Designing a minibinder against an archaeal aspartate carbamoyltransferase

The binder covers a mostly helical surface of aspartate carbamoyltransferase, where helices from the two ends of the target sequence lie side by side, bordered by loops. The target is an archaeal form of this enzyme of pyrimidine biosynthesis, and the sequence may represent only one domain. Nothing here is measured, as every structure and every effect on binding is a computed prediction.

Target sequence: MPVLNAGDGAGHHPTQTLLDLYTIKKESHLENLSIALVGDLKYGRTVHSLAYALSLFGADITLVSPASLRMPDSIKSDLSCKGTQVRETCDLGEVITNVDVLYMTRIQRERFPDPVEYKKVASCYRITPEFMAGAREGLIVMHPLPRVDEIAPSVDETPHARYFQQSFYGVPVRMALLKMLIGGGC

Starting binder: MSRRFSKETQDVLAAARAFLRHMRDNGHPEVARVAEAILDEALDDDDSTDEDILERVLEIFAVAELVDDDDDDYRELFSEFLRAALALLRSM

Co-folded model of the target and the binder:
Amino acid sequence: MPVLNAGDGAGHHPTQTLLDLYTIKKESHLENLSIALVGDLKYGRTVHSLAYALSLFGADITLVSPASLRMPDSIKSDLSCKGTQVRETCDLGEVITNVDVLYMTRIQRERFPDPVEYKKVASCYRITPEFMAGAREGLIVMHPLPRVDEIAPSVDETPHARYFQQSFYGVPVRMALLKMLIGGGC
Amino acid sequence: MSRRFSKETQDVLAAARAFLRHMRDNGHPEVARVAEAILDEALDDDDSTDEDILERVLEIFAVAELVDDDDDDYRELFSEFLRAALALLRSM
């Protein structure tokens, strides 16, 4: 039997996973967390790692994706076996009043052979200030950036936007990587 | 220690040092040296808090991700380090 635990799953993308958890701690809370993971949940490896780590904190996870990009059954089964409640929906509107964190991801155009299907999906998983007007007070929006169309630029001005703070917390991490590449062992 | 870091912080420091020592001795001395310097600089600062240590641990994971190593001991020590980091985050 393969040994799959939330720690091992999180180990595939540890830097981003730890950064995301740190951001949630700083800008919201990890205790009794309700979080929606939105977008490409099939191929989004960082979202997979994050989901495993969130299960260690007992988070209530809602998966929001188009049907073609649903989180793999194997991952959902792993989370369920660890006692993590996971709810699925295709409707982004179902979560806006209920979650503490809305974690948005990019949906890649390349995933859709038909451009008409891509445009429909992209519009359904895009947030705007009008959409955010219905948000639960205190809800924060996160995104590992860069974004394409899933977050309208005008959302940046709302009190919910935290993806720039999320990115800022990564600056010391990125500076350490740059020092490694430029310094060459100085 | 004047700071009296929490148990969870002490655990992550021990796991980090074991992991980095393994890297230094087993083919990754440049990565290990950079990561050890990050940690040592934070520990030399008398004002460092448990949160400051956590931030340095995030930097160490980023540097460690430059390494692709399938060695069983490497993976075990990495996993122990990651588990300790998650435990520290949970405790704060």
């Amino acid at each position: 039997m393969p040994v799959l635990n939330a720690g091992d799953g999180a180990g595939h993308h540890p830097t981003q996973t730890l950064l995301d958890l740190y951001t949630i701690k700083k800008e919201s809370h990890l205790e009794n967390l309700s979080i929606a993971l939105v977008g490409d949940l099939k191929y989004g490896r960082t979202v997979h790692s994050l989901a495993y780590a969130l299960s260690l904190f007992g988070a209530d996870i809602t998966l929001v994706s188009p049907a073609s990009l649903r989180m793999p059954d194997s991952i959902k089964s792993d989370l369920s076996c660890k006692g993590t409640q996971v709810r699925e929906t295709c409707d982004l509107g179902e979560v806006i009043t209920n979650v503490d964190v809305l974690y948005m991801t990019r949906i890649q155009r390349e995933r859709f052979p038909d451009p008409v299907e891509y445009k429909k999906v992209a519009s359904c998983y895009r947030i705007t200030p009008e959409f955010m007007a219905g948000a639960r007070e205190g809800l924060i929006v996160m995104h590992p950036l860069p974004r394409v169309d899933e977050i309208a630029p005008s959302v940046d001005e709302t009190p919910h936007a935290r993806y720039f703070q999320q990115s800022f917390y990564g600056v010391p991490v990125r500076m350490a990587l740059l020092k490694m590449l430029i310094g060459g062992g100085c | 220690m004047s700071r009296r870091f929490s148990k969870e912080t002490q655990d992550v420091l021990a796991a980090a040092r074991a992991f980095l020592r393994h890297m230094r001795d087993n083919g990754h001395p440049e990565v290990a040296r950079v990561a050890e310097a990050i940690l040592d600089e934070a520990l030399d600062d008398d004002d460092s808090t448990d949160e400051d240590i956590l931030e340095r641990v995030l930097e160490i994971f980023a540097v460690a991700e430059l390494v692709d190593d399938d060695d069983d001991d490497y993976r075990e020590l990495f996993s122990e380090f990651l588990r300790a980091a998650l435990a520290l985050l949970r405790s704060m």

The starting design is a helical chain of 92 residues that the prediction cannot place on the target with confidence. It serves as the first reference. Each variant is built on the current reference and compared with it, and all changes are made in the binder.

1. L66V in helix 3 is combined with R83K, L86M and L89Q in helix 4. The variant comes out behind in the prediction. Neither it nor the reference has a reliable placement on the target, so there are no contacts to explain the difference. Three of the changes are fairly conservative, while L89Q trades a hydrocarbon side chain for a polar amide, but their effects cannot be separated. The starting design remains the reference.

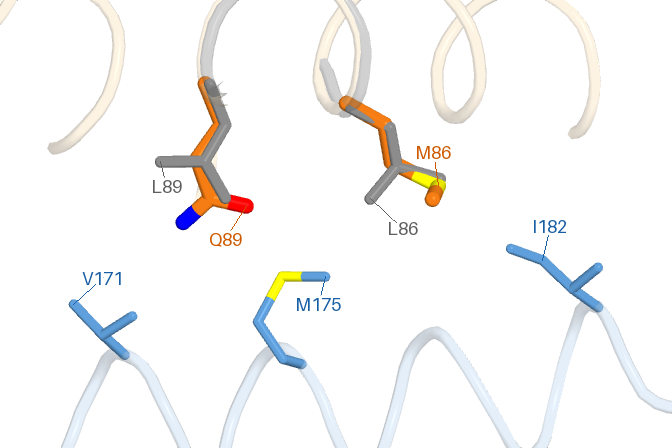
L89Q and L86M near target V171, M175 and I182, with the old binder laid onto the new pose, old side chains in gray, new ones in orange and target residues in blue. Only one of the repeated predictions is pictured each time, with dashes for its possible hydrogen bonds; only those that persist from model to model count as bonds in the text.

2. With F78R, in helix 4, predicted binding is essentially unchanged. Replacing an aromatic ring with a long, positively charged side chain is a large chemical step, but the binder's position is uncertain both before and after. The result therefore says little about what this site would prefer in a formed interface. The change is not kept.

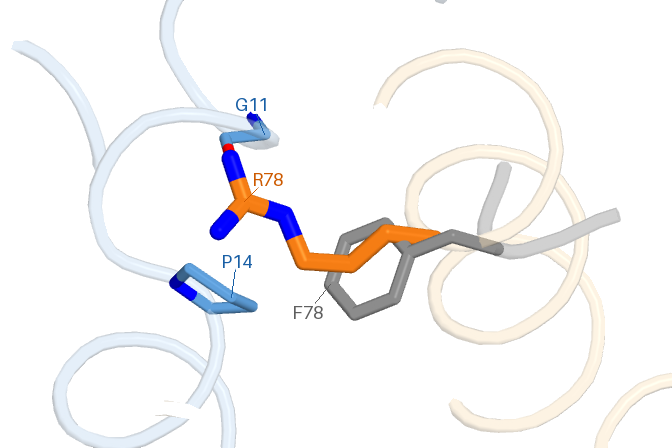
F78R, shown with target G11 and P14.

3. L58Y and V63A in helix 3, together with F78Y in helix 4, are expected to hurt. The set adds a bulky phenol at 58, trims the side chain at 63 and puts a hydroxyl on the ring at 78. The binder still finds no dependable placement, so neither a particular contact nor a particular change can be blamed. The reference stays as it is.

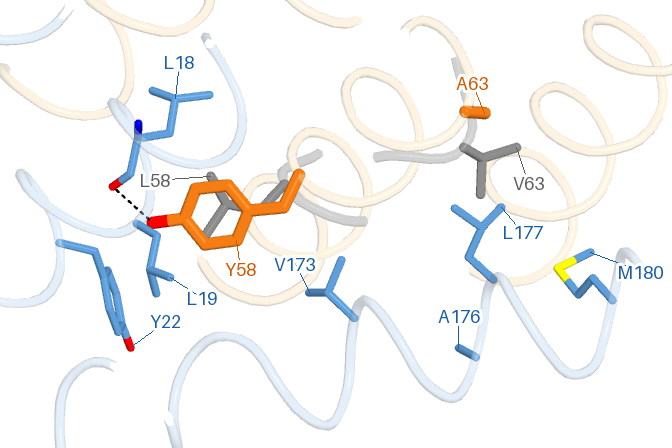
L58Y and V63A, shown with target L18, L19, Y22, V173, A176, L177 and M180.

4. R83Y is made alone in helix 4, and predicted affinity increases. The binder now takes up a defined position, with Y83 resting against target M1. A tyrosine ring offers a broad, uncharged face that plausibly suits a methionine better than arginine does, although this contact seems too modest to explain the whole effect. The variant becomes the reference.

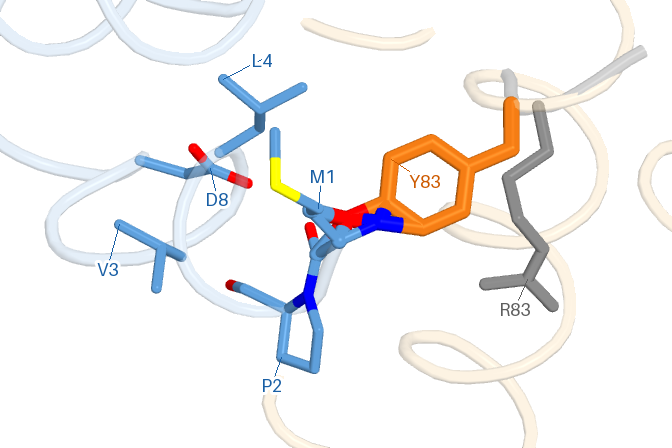
R83Y, shown with target M1, P2, V3, L4 and D8.

5. Predicted binding is improved by L58M, in helix 3. The methionine lies against target L18 and Y22, just as the leucine does, and the differences appear around it. Binder E51 now reaches target Y22, F61 meets target P14, and A62 meets target T15. In helix 4, L82 lets go of target L4 and Y83 of target M1. Methionine is as nonpolar in character as the site seems to need, yet unbranched and flexible, which may let helix 3 settle more closely onto the target. M58 is carried forward.

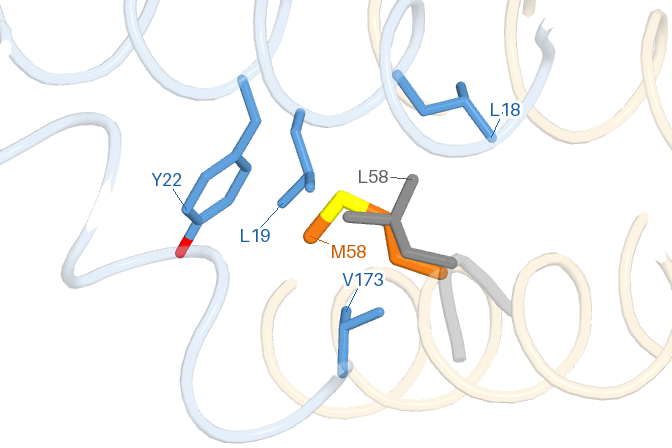
L58M, shown with target L18, L19, Y22 and V173.

6. E51D and E55F in helix 3 are paired with L82F and L89V in helix 4. This variant comes out far ahead in the prediction. The shorter D51 does what the glutamate does, touching and hydrogen bonding to target Y22 and forming a salt bridge with target K26. Position 55 gives up its hydrogen bond to target Y22, and the new ring lies against both that tyrosine and target Y169. F82 keeps the leucine's contacts with target P14 and L18 and extends to A10, G11 and T17. V89 holds only target L21, where the leucine also reaches K25, L30 and F57.

Elsewhere, binder F78 gains target G11, and the backbone of R90 hydrogen bonds to target K25. Binder M58 loses target Y22, and hydrogen bonds disappear between the F61 backbone and target T15 and between Y83 and target D8. Wider coverage by the two new rings is a plausible source of the gain, but no change is isolated here. All four enter the reference.

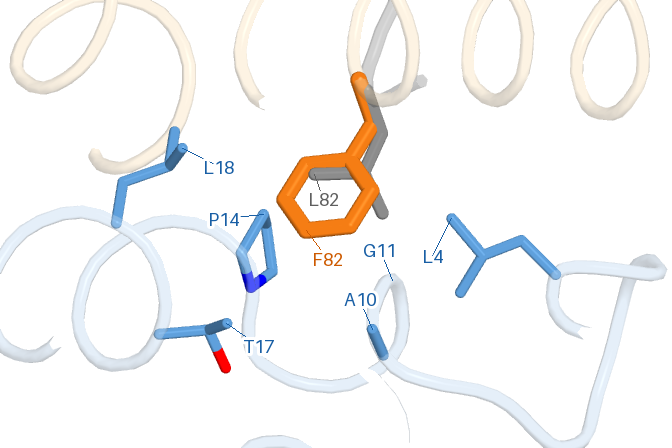
L82F, shown with target L4, A10, G11, P14, T17 and L18.

7. S79A, in helix 4, leaves predicted affinity about where it is. The serine only grazes target L4, and the alanine makes no lasting contact, while binder Y83 picks up target L56. The serine hydroxyl apparently contributes little at this edge of the interface. The reference keeps S79.

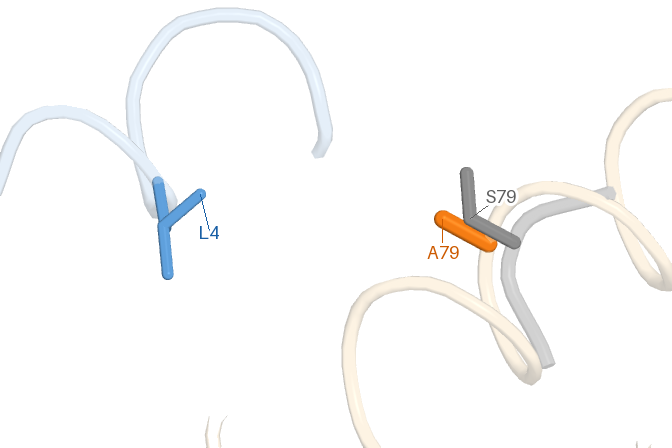
S79A, shown with target L4.

8. Predicted binding is reduced when Y83D is introduced in helix 4. In this comparison the reference tyrosine leans on target M1, whereas the aspartate has no consistent partner. A short carboxylate has neither the reach nor the nonpolar face of the ring. Since tyrosine also does better than arginine, the site seems to favor a large, uncharged side chain over a charge of either sign. Y83 stays.

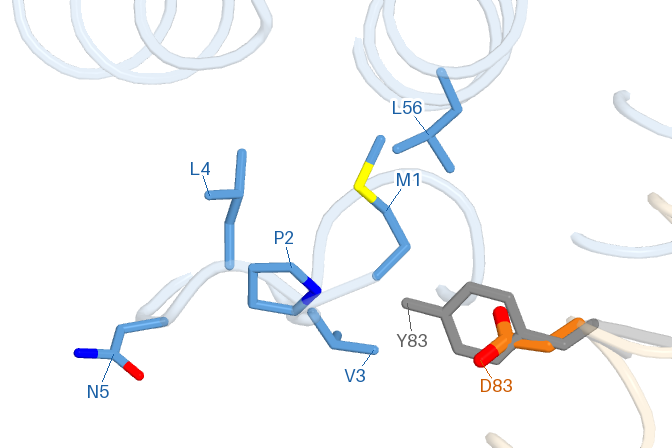
Y83D, shown with target M1, P2, V3, L4, N5 and L56.

9. M58Q, in helix 3, causes a large decrease in predicted affinity. The methionine sits against target L18 and L19, and the glutamine retains only L18. Binder F82 also loses target T17, although Y83 gains target L56. Glutamine is close to methionine in length and flexibility, so polarity is the likely problem: an amide placed among leucines gives up water and finds no hydrogen bond in return. The change is dropped.

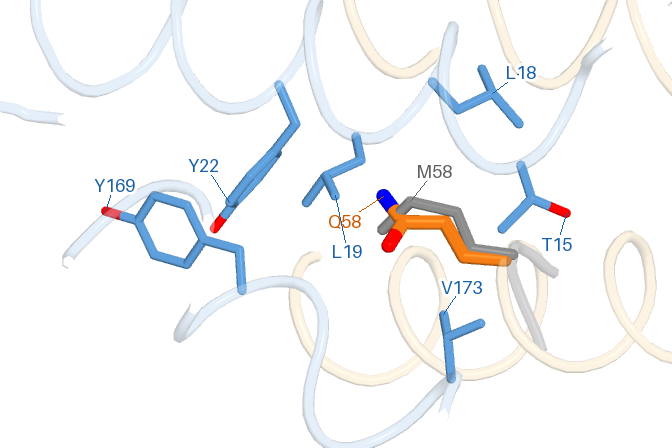
M58Q, shown with target T15, L18, L19, Y22, Y169 and V173.

10. The variant carrying V89Y, near the end of helix 4, falls far behind in the prediction. The valine nestles against target L21, but with tyrosine the binder can no longer be placed reliably. Both leucine and valine are compatible with a defined complex, which suggests that this spot takes an aliphatic group but has no room for a long, rigid ring with a polar tip. V89 is retained.

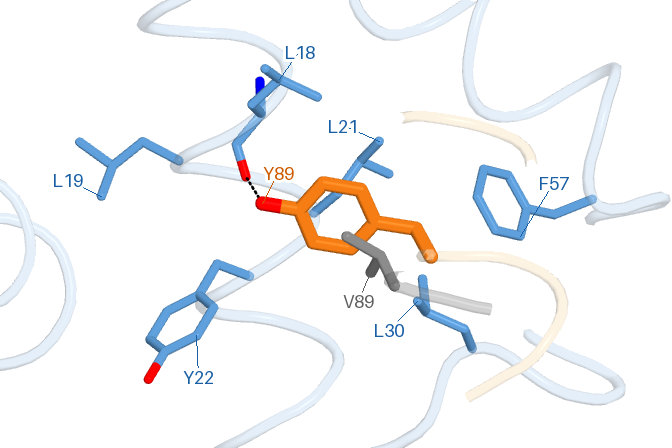
V89Y, shown with target L18, L19, L21, Y22, L30 and F57.

11. L86A shortens a side chain in helix 4 and is expected to hurt. The leucine makes light contact with target L18, L21, L56 and F57, and the alanine brushes all of these except L56. The wider interface shifts as well. Binder I38 gains target M180, M58 gains target V173 and S79 gains target V3, while D51 stops resting on target Y22, E59 leaves target P172 and F82 leaves target G11. Though its contacts are light, the leucine probably fills a nonpolar space that alanine leaves partly empty. The reference keeps L86.

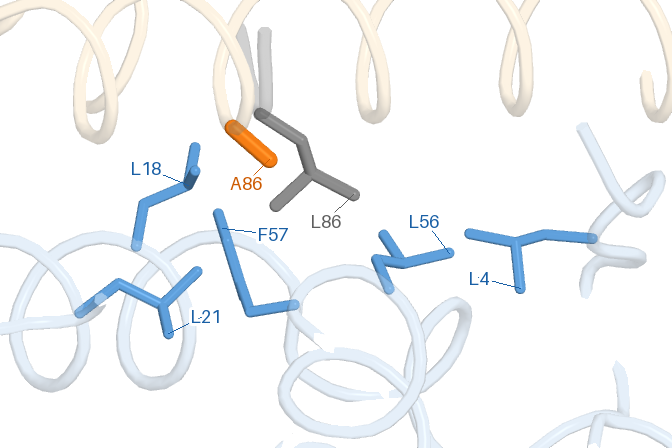
L86A, shown with target L4, L18, L21, L56 and F57.

12. With D51F, in helix 3, predicted binding is sharply reduced. The phenylalanine still touches target Y22, but it can form neither the hydrogen bond to that residue's side chain nor the salt bridge with target K26. Binder Y83 gains target L56, which does not make up the loss. Glutamate and aspartate both supply these polar interactions, so the carboxylate appears to be what matters at this position. D51 stays.

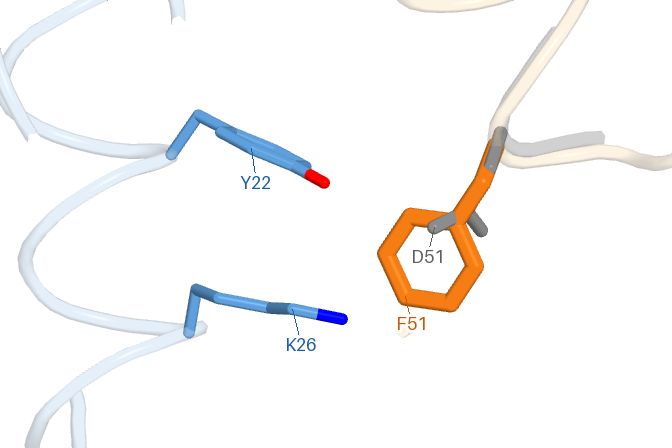
D51F, shown with target Y22 and K26.

13. R56L and F61Y in helix 3 go in with R75I and R90K in helix 4, and predicted affinity decreases steeply. Binder position 56 loses a faint contact with target P172, position 75 is away from the target in both forms, and Y61 touches target P14 and L18 as the phenylalanine does. K90 stays against target F57 but lacks the arginine's hydrogen bond to the backbone of target L56, as well as the bond from its own backbone to target K25.

The backbone of binder V89 takes over the bond to target K25, and V89 exchanges target L21 for F57. Binder D51 also ceases to rest on target Y22, and A62 on target T15. Lost hydrogen bonding at 90 or an unsatisfied hydroxyl at 61 could each contribute, but the variant does not distinguish them. None of the four is kept.

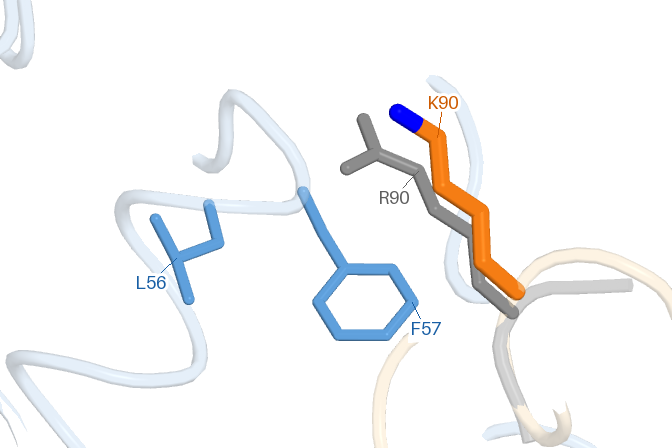
R90K, shown with target L56 and F57.

14. L86N, in helix 4, is expected to hurt badly. The leucine's light contacts with target L18, L21, L56 and F57 give way to a complex with no trustworthy arrangement. Asparagine is near leucine in size, yet it costs more than the much smaller alanine. A polar group in this nonpolar pocket thus seems worse than a gap, and asparagine's poor fit to helices may add to the penalty. The reference is unchanged.

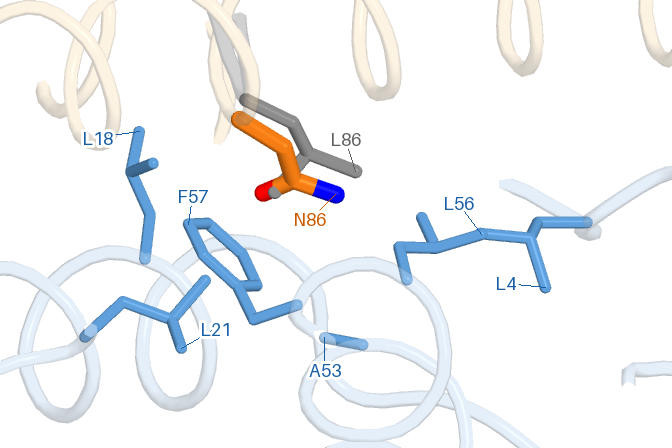
L86N, shown with target L4, L18, L21, A53, L56 and F57.

15. F55Y adds a hydroxyl in helix 3, and the variant comes out behind in the prediction. The ring keeps target Y22 and Y169, reaches P172, and gains a hydrogen bond to the backbone of target Y169. Binder L66 and F78 also pick up target L181 and A6, respectively. Against this, binder D51 no longer rests on target Y22 and E59 loses target P172. The contacts do not clearly explain the result, though fitting the hydroxyl may displace its neighbors. An added hydrogen bond need not be a net gain, and F55 stays.

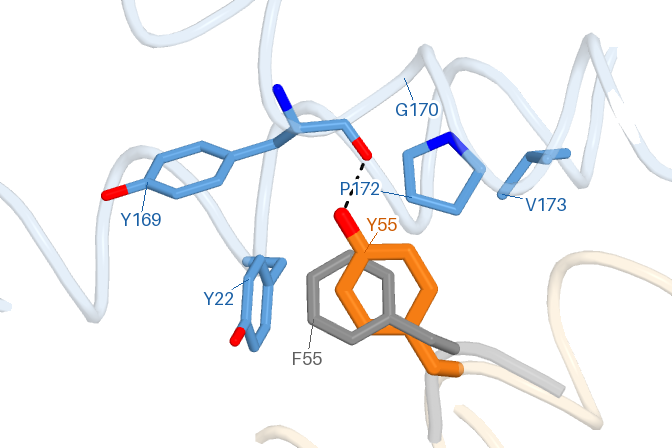
F55Y, shown with target Y22, Y169, G170, P172 and V173.

16. F55W, E59L and A62I in helix 3 are combined with F78T in helix 4. Predicted binding is greatly reduced, and the binder loses its defined position. All four sites touch the target in the reference: F55 meets Y22 and Y169, E59 meets P172, V173 and A176, and F78 meets G11 and P14. Binder A62 sits against target T15 and hydrogen bonds to it through its backbone. Crowding by the larger side chains at 55 and 62 is possible, as is the cost of removing the ring at 78, but no single cause can be assigned. The set is discarded.

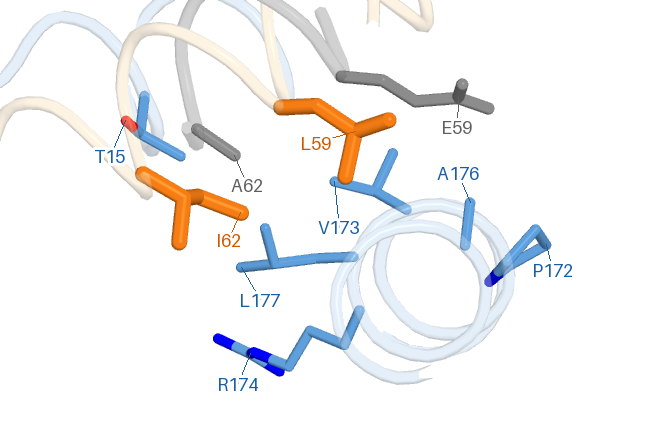
A62I and E59L, shown with target T15, P172, V173, R174, A176 and L177.

17. Predicted affinity decreases markedly with F61N, in helix 3. The phenylalanine spans target P14 and L18, while the asparagine reaches only L18. Binder D51 stops resting on target Y22 and F78 leaves target G11, losses that new contacts from L66 to target L181 and from Y83 to target L56 do not offset. Aromatic rings stack well on proline, and a small amide probably cannot cover this nonpolar patch. F61 is retained.

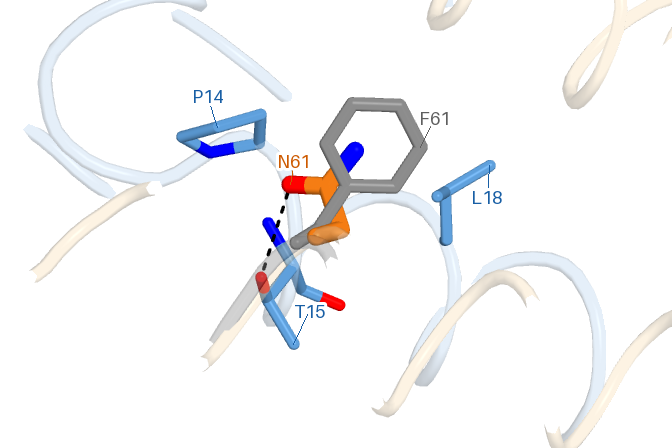
F61N, shown with target P14, T15 and L18.

18. L54Y in helix 3 is joined by the loop changes D68R and M92I, and together they are expected to help. Y54 keeps the leucine's contact with target Y22, extends to target L18 and hydrogen bonds to that residue's backbone. I92 settles against target Y22, where the methionine only skims Y22 and K25. Position 68 has no persistent target contact with either charge.

Binder F55 gains target P172 and Y83 gains target P2 and L56, while F82 loses target G11 and R90 loses its hydrogen bond to the backbone of target L56. Closer enclosure of target L18 and Y22 is a reasonable explanation, though the credit belongs to the group. All three changes are carried forward.

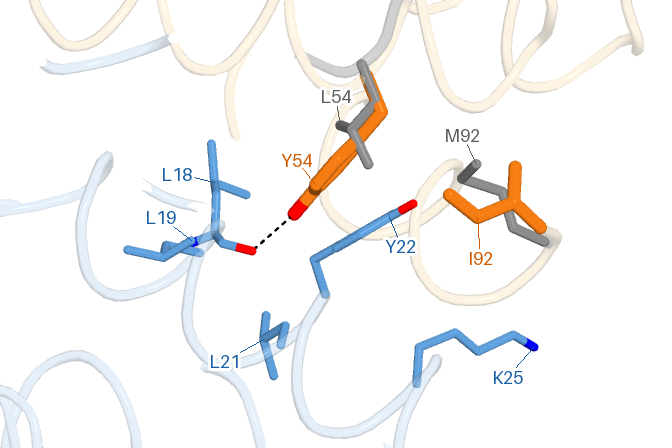
L54Y and M92I, shown with target L18, L19, L21, Y22 and K25.

Variant 18 is the best design overall. It comes out far ahead of the start in the prediction and has a confidently modelled interface. It carries E51D, L54Y, E55F, L58M, D68R, L82F, R83Y, L89V and M92I.

Final binder: MSRRFSKETQDVLAAARAFLRHMRDNGHPEVARVAEAILDEALDDDDSTDDDIYFRVMEIFAVAELVRDDDDDYRELFSEFFYAALALVRSI

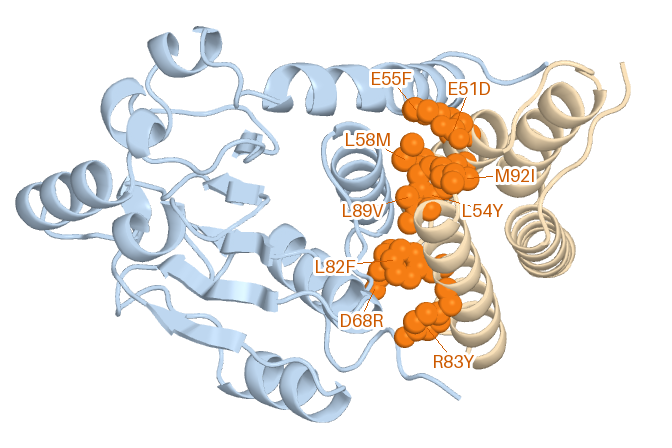
The whole final complex, with the target in pale blue, the binder in pale orange and the side chains that differ from the start as orange spheres.

The predictions favor a binder that lays helices 3 and 4 along the target stretch from P14 to K26 and covers P14, L18 and Y22 with largely nonpolar side chains. On helix 3, that means a flexible methionine at 58 against target L18 and L19, an aromatic ring at 61 over target P14, and phenylalanine in preference to tyrosine at 55, between target Y22 and Y169. On helix 4, they favor leucine at 86 and a compact aliphatic residue at 89, near target L21 and F57, and tyrosine at 83, beside target P2, L4 and L56. Binder F82, Y54 and I92 add to this cover, though each is supported only as part of a group.

Polar groups are favored where they have suitable partners, most clearly the carboxylate at binder 51 that pairs with target Y22 and K26. In the final model, binder R90 also forms a salt bridge with target E31, and E65 and the A62 backbone hydrogen bond to target T15. Binder V31, V34, E59, V63 and L66 cover the target helix bearing P172, L177 and M180, but none of these binder residues is tested alone. The predictions argue against amides at 58, 61 and 86, a charge at 83, a gap at 86, a bulky ring at 89, and trading the acid at 51 for a nonpolar side chain.